Designing a minibinder for ribosomal protein uS15

The target is small ribosomal subunit protein uS15 from Picrophilus torridus.

Target sequence: MARMHTRKRGRSGSKRIEVRERPSWIQYSDDEIKEMIVKMRKQGMTKSMIGIRLRDQYAIPGTRPVLHMKLGQVLKENNLESDVPEDLQALIERYKRAMKHLSLNKHDMNNKRKAQLIMSKMLRLIRYYKRTSRLPQDWSLERVLQ

Starting binder sequence: QGELNYLIMRAELLARLVKQMVAAGENPFADEYTRLVAELERAIAEEDADGMRSVMDQLFRVIDKQLATNPKLDSIMLAPEELNQ

Folding the sequences together gives this model.
Amino acid sequence: MARMHTRKRGRSGSKRIEVRERPSWIQYSDDEIKEMIVKMRKQGMTKSMIGIRLRDQYAIPGTRPVLHMKLGQVLKENNLESDVPEDLQALIERYKRAMKHLSLNKHDMNNKRKAQLIMSKMLRLIRYYKRTSRLPQDWSLERVLQ
Amino acid sequence: QGELNYLIMRAELLARLVKQMVAAGENPFADEYTRLVAELERAIAEEDADGMRSVMDQLFRVIDKQLATNPKLDSIMLAPEELNQ
């Protein structure tokens, strides 16, 4: 148990060693857990759903106490985190502002038309970025617009 | 309650977009779009937030599938000057 004195002092290894009381019921290696997360993400699961599945089905309380990594970091290492390209991110922010304005001012027809135009542009960019592998194939606009 | 109003507005505009896509001409996904729009409009009327989120996610998945398999629709269906006017 107090064996952490001479092992690896590498960046990731020593941080995992700091989680001294890894629950004994966890029968999966770090790589196996990462692979589960990657598979679930490729099936279209959100980070919330992945966290719940890890807890409920695999008895893994979370990635941080076990892997010393946030779930987003695991996804980022596997190119499954939505680091949205700048032009798409700008359109997403414009769309969210337009939709929030419309939720308060439902009769603003110019803003409705503007929002529809932004949506068309976003859909084109999403298709392009999925084709060029700059976005994951299972990337979801609805989950980002929430 | 602001979150619900935001969600309803997004759902209404997505339903409008999908209806415009179906109305623009032959669409191999027209039946699926029509069914999902009906489910979305029902969720809106019932203020069913989880239902709205679920149906909108399904609609975006169908749109992604259509755009991946029919690149001509990309240039026709999503051209802003034609479909948004």

All structures and binding effects described here are computed predictions, not measurements.

Predicted affinity following Phe60Arg + Pro71Trp turns out far lower than that of the starting design, our first incumbent. The binder's Phe60 originally rests against target Met119, Leu123, Leu141 and Glu142, while its loop residue Pro71 grazes target Arg127. The variant cannot be placed reliably. Putting a charge into a mostly hydrophobic patch is a plausible cause, though either substitution could be responsible.

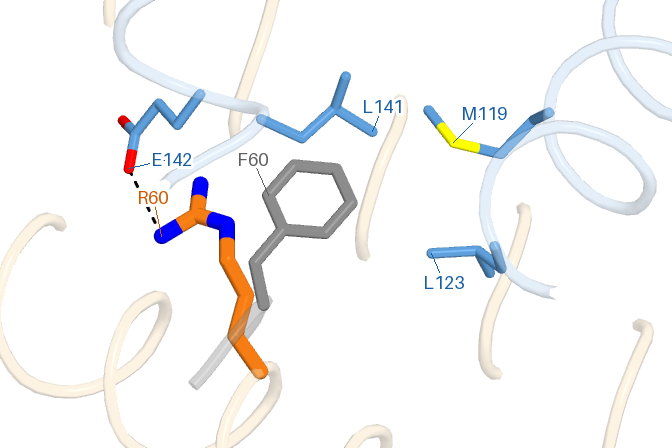
Phe60Arg beside target Met119, Leu123, Leu141 and Glu142, with the old side chain gray, the new one orange and target residues blue. Only one of the repeated predictions is pictured each time, with dashes for its possible hydrogen bonds; the text goes by what most predictions agree on, which may be fewer bonds.

After Leu17Met + Leu78Tyr, the binder is expected to hold on about as tightly as the incumbent does. In helix 1, Met17 settles against target Gln116 and Met119, which leucine only brushed, but loop residue 78 loses its contact with target Arg124. The gain and loss may cancel, and neither substitution is kept.

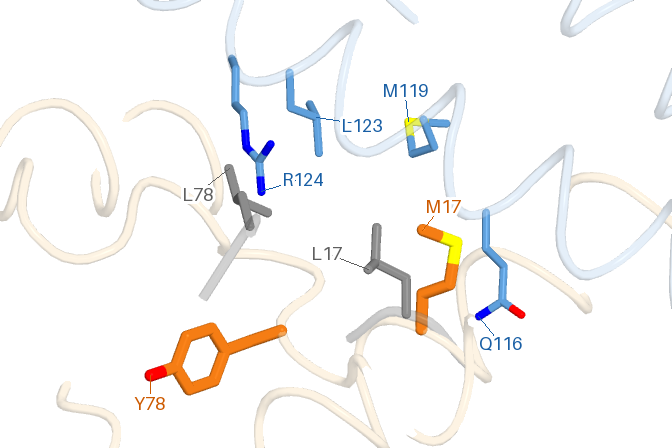
Leu17Met + Leu78Tyr with target Gln116, Met119, Leu123 and Arg124.

The model suggests that Met9Ala + Asp57Ser leaves affinity where it was. Binder position 9 trades target Met99, Leu102 and Lys106 for Ser103. In helix 3, position 57 gives up a hydrogen bond to target Ser140 and a salt bridge to Arg143, and hydrogen-bonds to Glu142 instead. Neither original side chain seems essential, but both stay.

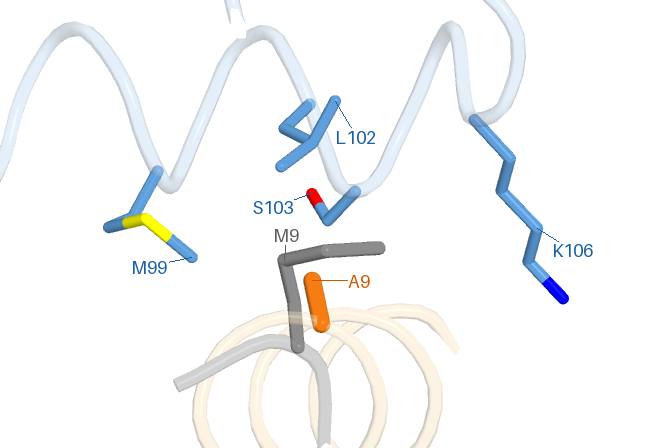
Met9Ala among target Met99, Leu102, Ser103 and Lys106.

For the Leu67Glu + Pro80Tyr variant, the computed strength of binding shrinks sharply. The incumbent's Leu67, in helix 3, lies against target Arg127 and shares a backbone hydrogen bond with it, while loop residue Pro80 has no lasting contact. Glutamate might seem a natural partner for arginine, yet no dependable binding arrangement emerges to show which substitution does the damage. Both are dropped.

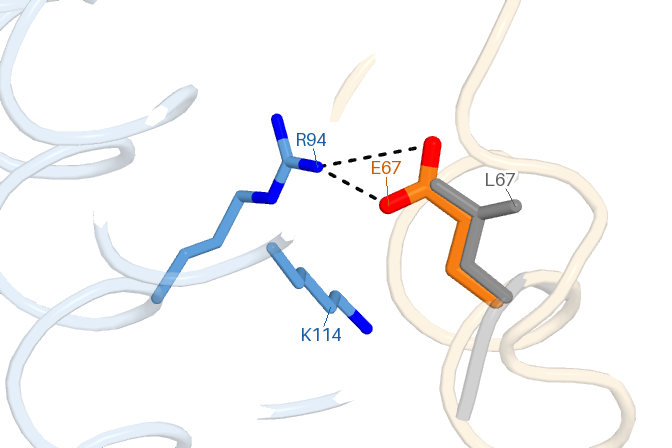
Leu67Glu, with the old binder overlaid on the new pose and target Arg94 and Lys114 drawn.

With Leu67Met introduced, predicted affinity rises slightly. Methionine keeps both the packing and the backbone hydrogen bond with target Arg127, so the contacts do not explain the gain. Perhaps its flexible chain fits a little better along the arginine's hydrocarbon stem. This variant becomes the incumbent.

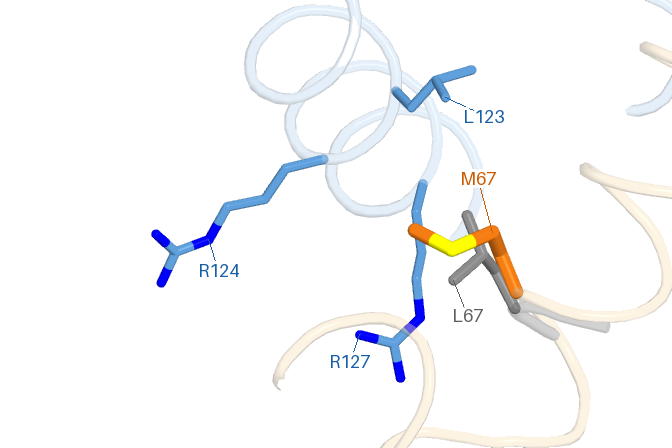
Leu67Met near target Leu123, Arg124 and Arg127.

Modelled binding after Tyr6Glu + Phe60Gln is much weaker. In the incumbent, Tyr6 of helix 1 leans on target Met99 and Lys100 and hydrogen-bonds to the backbone of Leu145, while binder Phe60 covers the patch around target Met119. With both rings replaced by polar groups, the binder finds no convincing placement, probably for lack of hydrophobic contact. The incumbent stays.

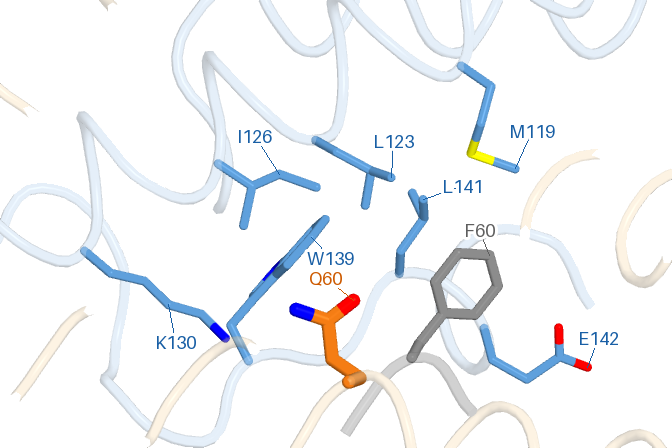
Phe60Gln with target residues including Met119, Leu123, Leu141 and Glu142.

Predicted affinity following Met9Ala + Leu13Asn turns out essentially unchanged. The binder's Ala9 touches target Leu102 and Ser103. Its Asn13, a turn further along helix 1, keeps leucine's contact with target Met99, loses Lys112 and adds a hydrogen bond to Tyr95. Losses elsewhere, including the salt bridge from binder Asp74 to target Arg127, may offset that bond. The pair is not adopted.

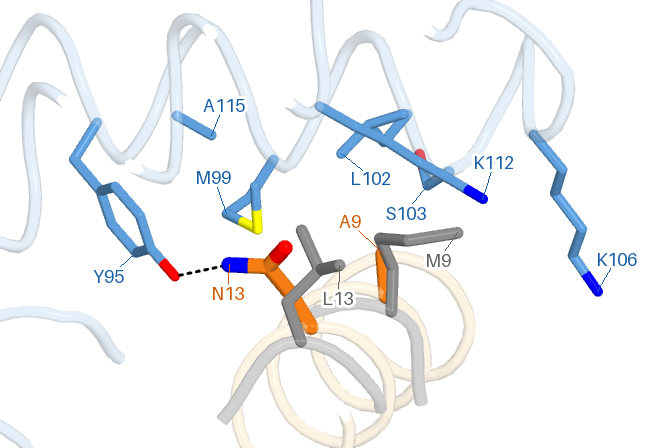
Met9Ala + Leu13Asn with target residues including Tyr95, Met99, Leu102 and Ser103.

After Phe60Trp + Gln66Met, the binder is expected to hold on far more loosely than the incumbent does. Trp60 retains phenylalanine's partners and even hydrogen-bonds to target Glu142, while binder position 66 makes no stable contact either way. However, binder Asp57 loses target Ser140 and Glu142, and binder Ile63 loses target Leu123. The larger ring may displace helix 3, although its effect is not isolated. Both substitutions are discarded.

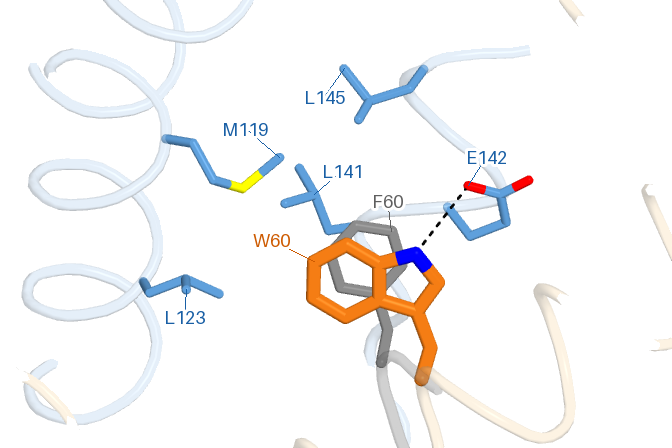
Phe60Trp against target Met119, Leu123, Leu141, Glu142 and Leu145.

The model suggests that Arg53Lys + Asn84Trp leaves affinity about where it was. Both binder positions previously only skimmed the target. Now Lys53 meets target Gln146, and Trp84 in the binder's tail lies across target Met109, Lys112 and Arg113. Other contacts come and go, and the added packing brings no clear benefit, so the incumbent remains.

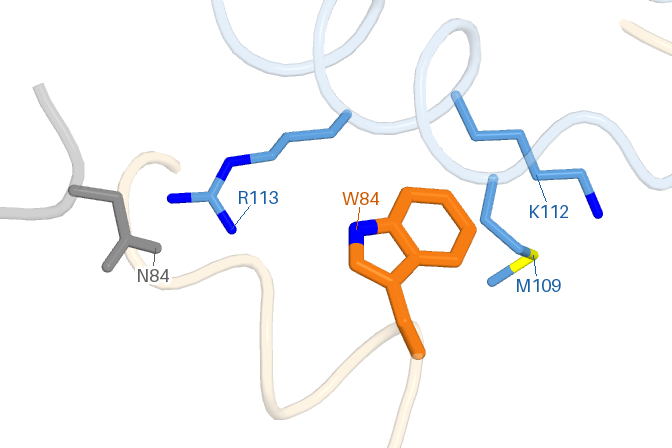
Asn84Trp by target Met109, Lys112 and Arg113, with the old binder overlaid on the new pose.

For the Leu13Asn + Leu17His + Leu73Phe variant, the computed strength of binding grows. Binder Asn13 again hydrogen-bonds to target Tyr95 and adds a backbone hydrogen bond with Gln116. His17 rests against target Met119, Ser120 and Leu123, where leucine made little contact. In helix 4, the previously unengaged position 73 now reaches target Leu123 and Arg127. The two rings may cover this target helix more fully, but no single substitution can claim the gain. All three join the incumbent.

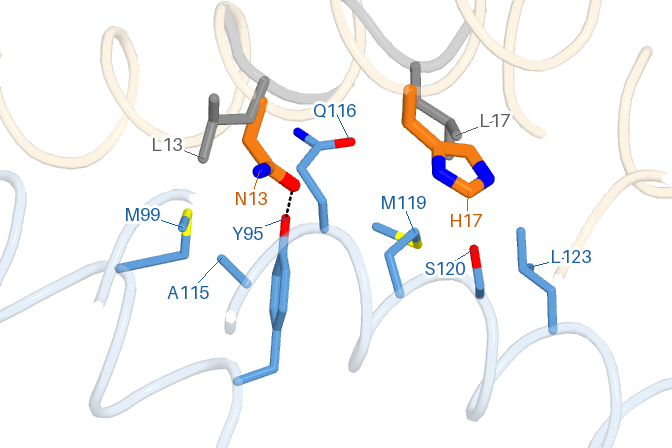
Leu13Asn + Leu17His with target residues including Tyr95, Gln116, Met119, Ser120 and Leu123.

With Tyr6Gln + Asn13Val + Gln85Tyr introduced, predicted affinity falls. Binder Gln6 touches target Lys100 and Ser103 but lacks tyrosine's contact with Met99 and its bond to the Leu145 backbone. Val13 packs around target Tyr95 and Gln116 without asparagine's hydrogen bonds, and the binder's last residue stays unengaged. The missing bonds may contribute, though the cause cannot be assigned. The variant is set aside.

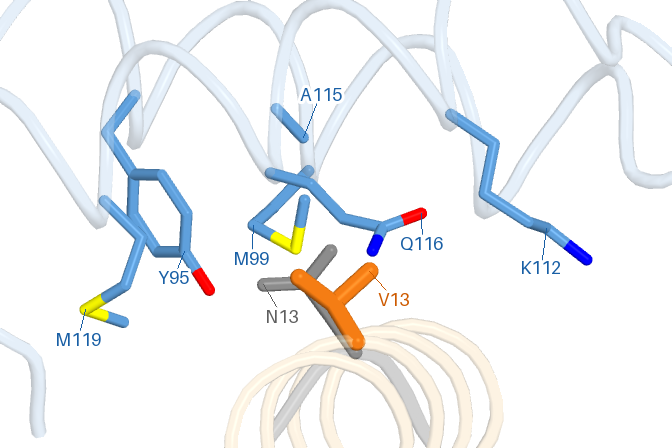
Asn13Val with target residues including Tyr95, Met99, Ala115 and Gln116.

Modelled binding after Phe60Met is weaker. The incumbent's phenylalanine contacts target Met119, Leu141 and Glu142, whereas methionine keeps only Leu141. This lone substitution suggests that being hydrophobic is not enough here, and that the patch suits the size and flat shape of a phenyl ring. Phe60 is retained.

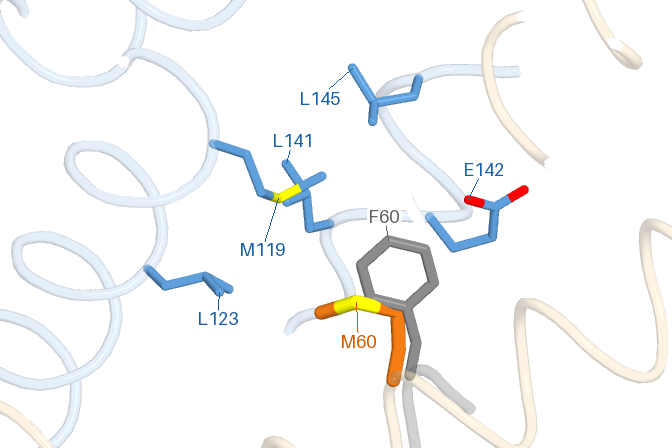
Phe60Met beside target Met119, Leu123, Leu141, Glu142 and Leu145.

Predicted affinity following Pro71Gln turns out far lower. Glutamine gains a backbone hydrogen bond with target Arg127, which proline only grazed, but binder Ile63 and Met67 both lose target Leu123, and Met67 also loses Ile126. Proline restricts the backbone, so it may hold this loop in a shape that keeps helix 3 seated. It stays in the incumbent.

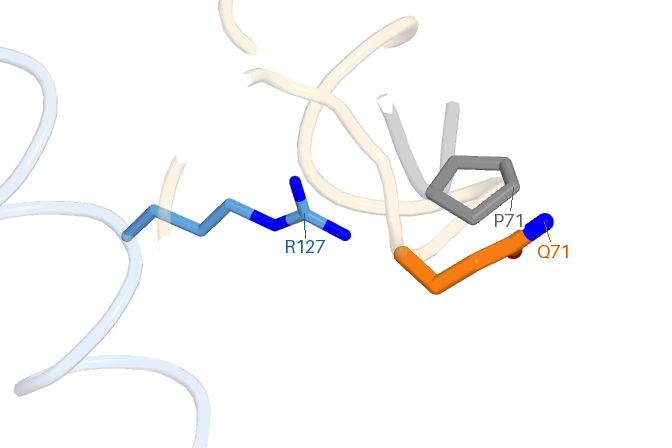
Pro71Gln next to target Arg127.

After Arg10Tyr + Arg16Gln, the binder is expected to hold on slightly more tightly than the incumbent does. In helix 1, Tyr10 replaces a salt bridge to target Glu142 with a hydrogen bond, keeps Met99 and Leu145, and adds packing with Tyr95 and Glu142. Binder Gln16 still touches target Gln116 but no longer puts a positive charge near Lys112, which probably relieves repulsion. Both substitutions are carried forward.

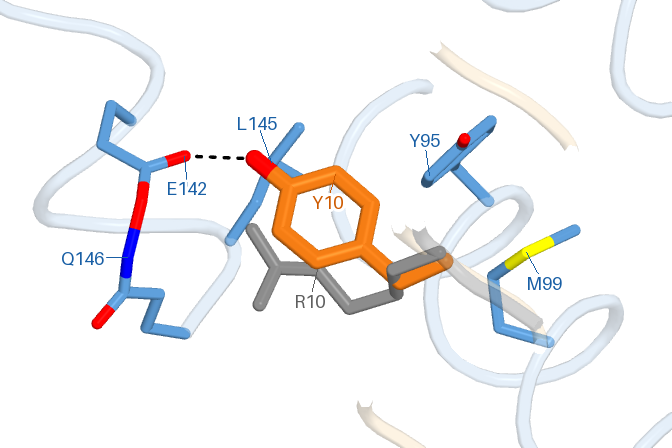
Arg10Tyr among target Tyr95, Met99, Glu142, Leu145 and Gln146.

The model suggests that Tyr6Asp + Asn13Val leaves affinity roughly where it was. Binder Val13 loses asparagine's hydrogen bonds and touches only target Met99. Asp6 exchanges tyrosine's contacts for a salt bridge to target Lys100 and a hydrogen bond to Ser103, while binder Gln16 gains hydrogen bonds to target Lys112 and Gln116. These polar contacts may compensate in a way the earlier Val13 variant could not. The incumbent is unchanged.

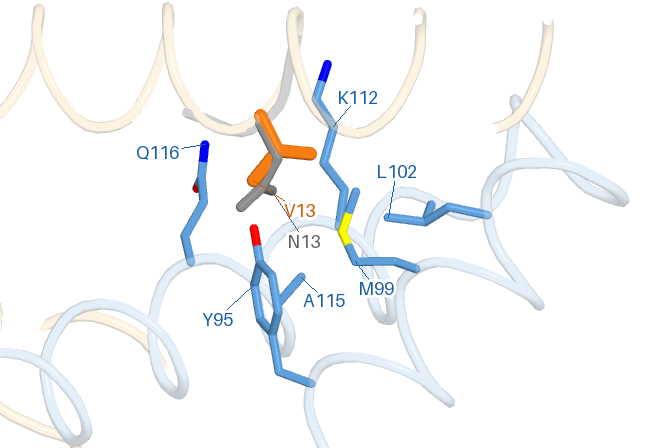
Asn13Val with target residues including Tyr95, Met99, Lys112 and Gln116.

For the Gln16Arg variant, the computed strength of binding shrinks. Restoring the binder's arginine removes this position's packing with target Gln116 and brings a positive charge close to target Arg113. This single reversal shows that glutamine matters in the incumbent, probably because it avoids repulsion, and it is kept.

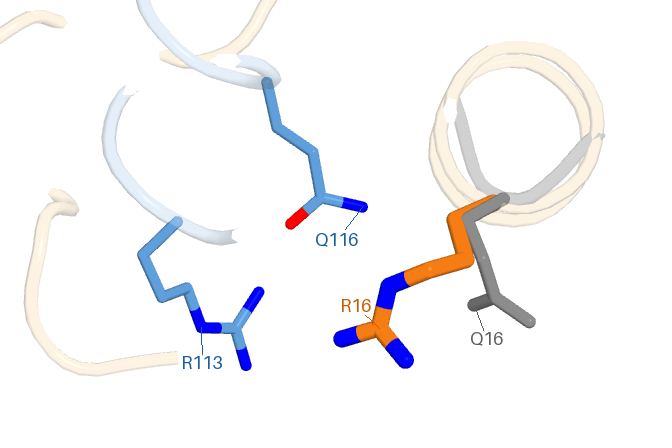
Gln16Arg near target Arg113 and Gln116.

With Gln16Arg + Asp57Ser introduced, predicted affinity again falls. Binder Arg16 now packs against target Lys112 and Gln116, but its charge sits close to that of the lysine. Binder Ser57 hydrogen-bonds to target Glu142, which aspartate hardly reached, while binder Asn13 loses its bonds to target Gln116. Repulsion remains a likely explanation, and neither substitution is kept.

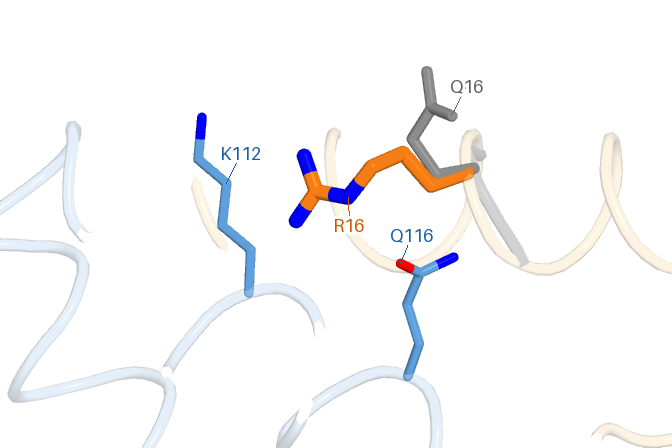
Gln16Arg near target Lys112 and Gln116.

The best design overall carries Arg10Tyr + Leu13Asn + Arg16Gln + Leu17His + Leu67Met + Leu73Phe, and its predicted binding is far better than that of the start.

Final binder sequence: QGELNYLIMYAENLAQHVKQMVAAGENPFADEYTRLVAELERAIAEEDADGMRSVMDQLFRVIDKQMATNPKFDSIMLAPEELNQ

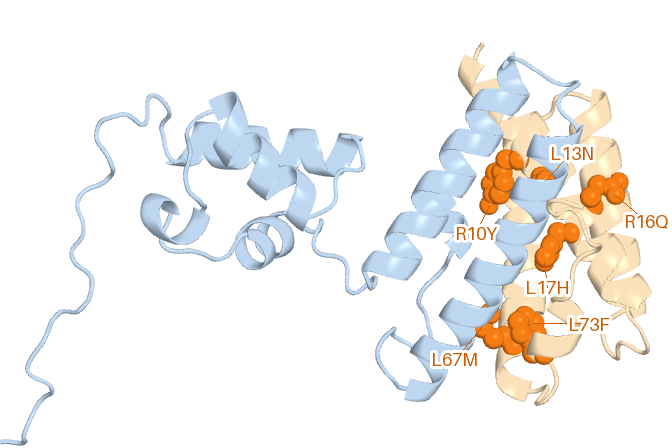
The final complex, with the target pale blue, the binder pale orange and side chains that differ from the start as orange spheres.

The predictions favor a binder that covers the target's hydrophobic surface around Met119, Leu123 and Leu141. Binder position 60 does best with phenylalanine: methionine is worse, and variants containing arginine, glutamine or tryptophan there are far worse, though each has a second substitution. Around it, the binder's His17, Ile63, Met67, Phe73 and Met77 gather on target Leu123, while its Asp64 and Asp74 form salt bridges with target Lys130 and Arg127, respectively.

Along helix 1, the favored design combines packing with hydrogen bonds, from binder Tyr10 to target Glu142 and from binder Asn13 to target Tyr95 and Gln116, although neither residue is tested alone. Position 16 prefers neutral glutamine to arginine. Positions 6, 9 and 13 tolerate alternatives in some combinations. The predictions argue against placing positive charge near target Lys112 and Arg113, replacing the binder's Phe60, or giving up its Pro71, which seems to support the interface while scarcely contacting the target.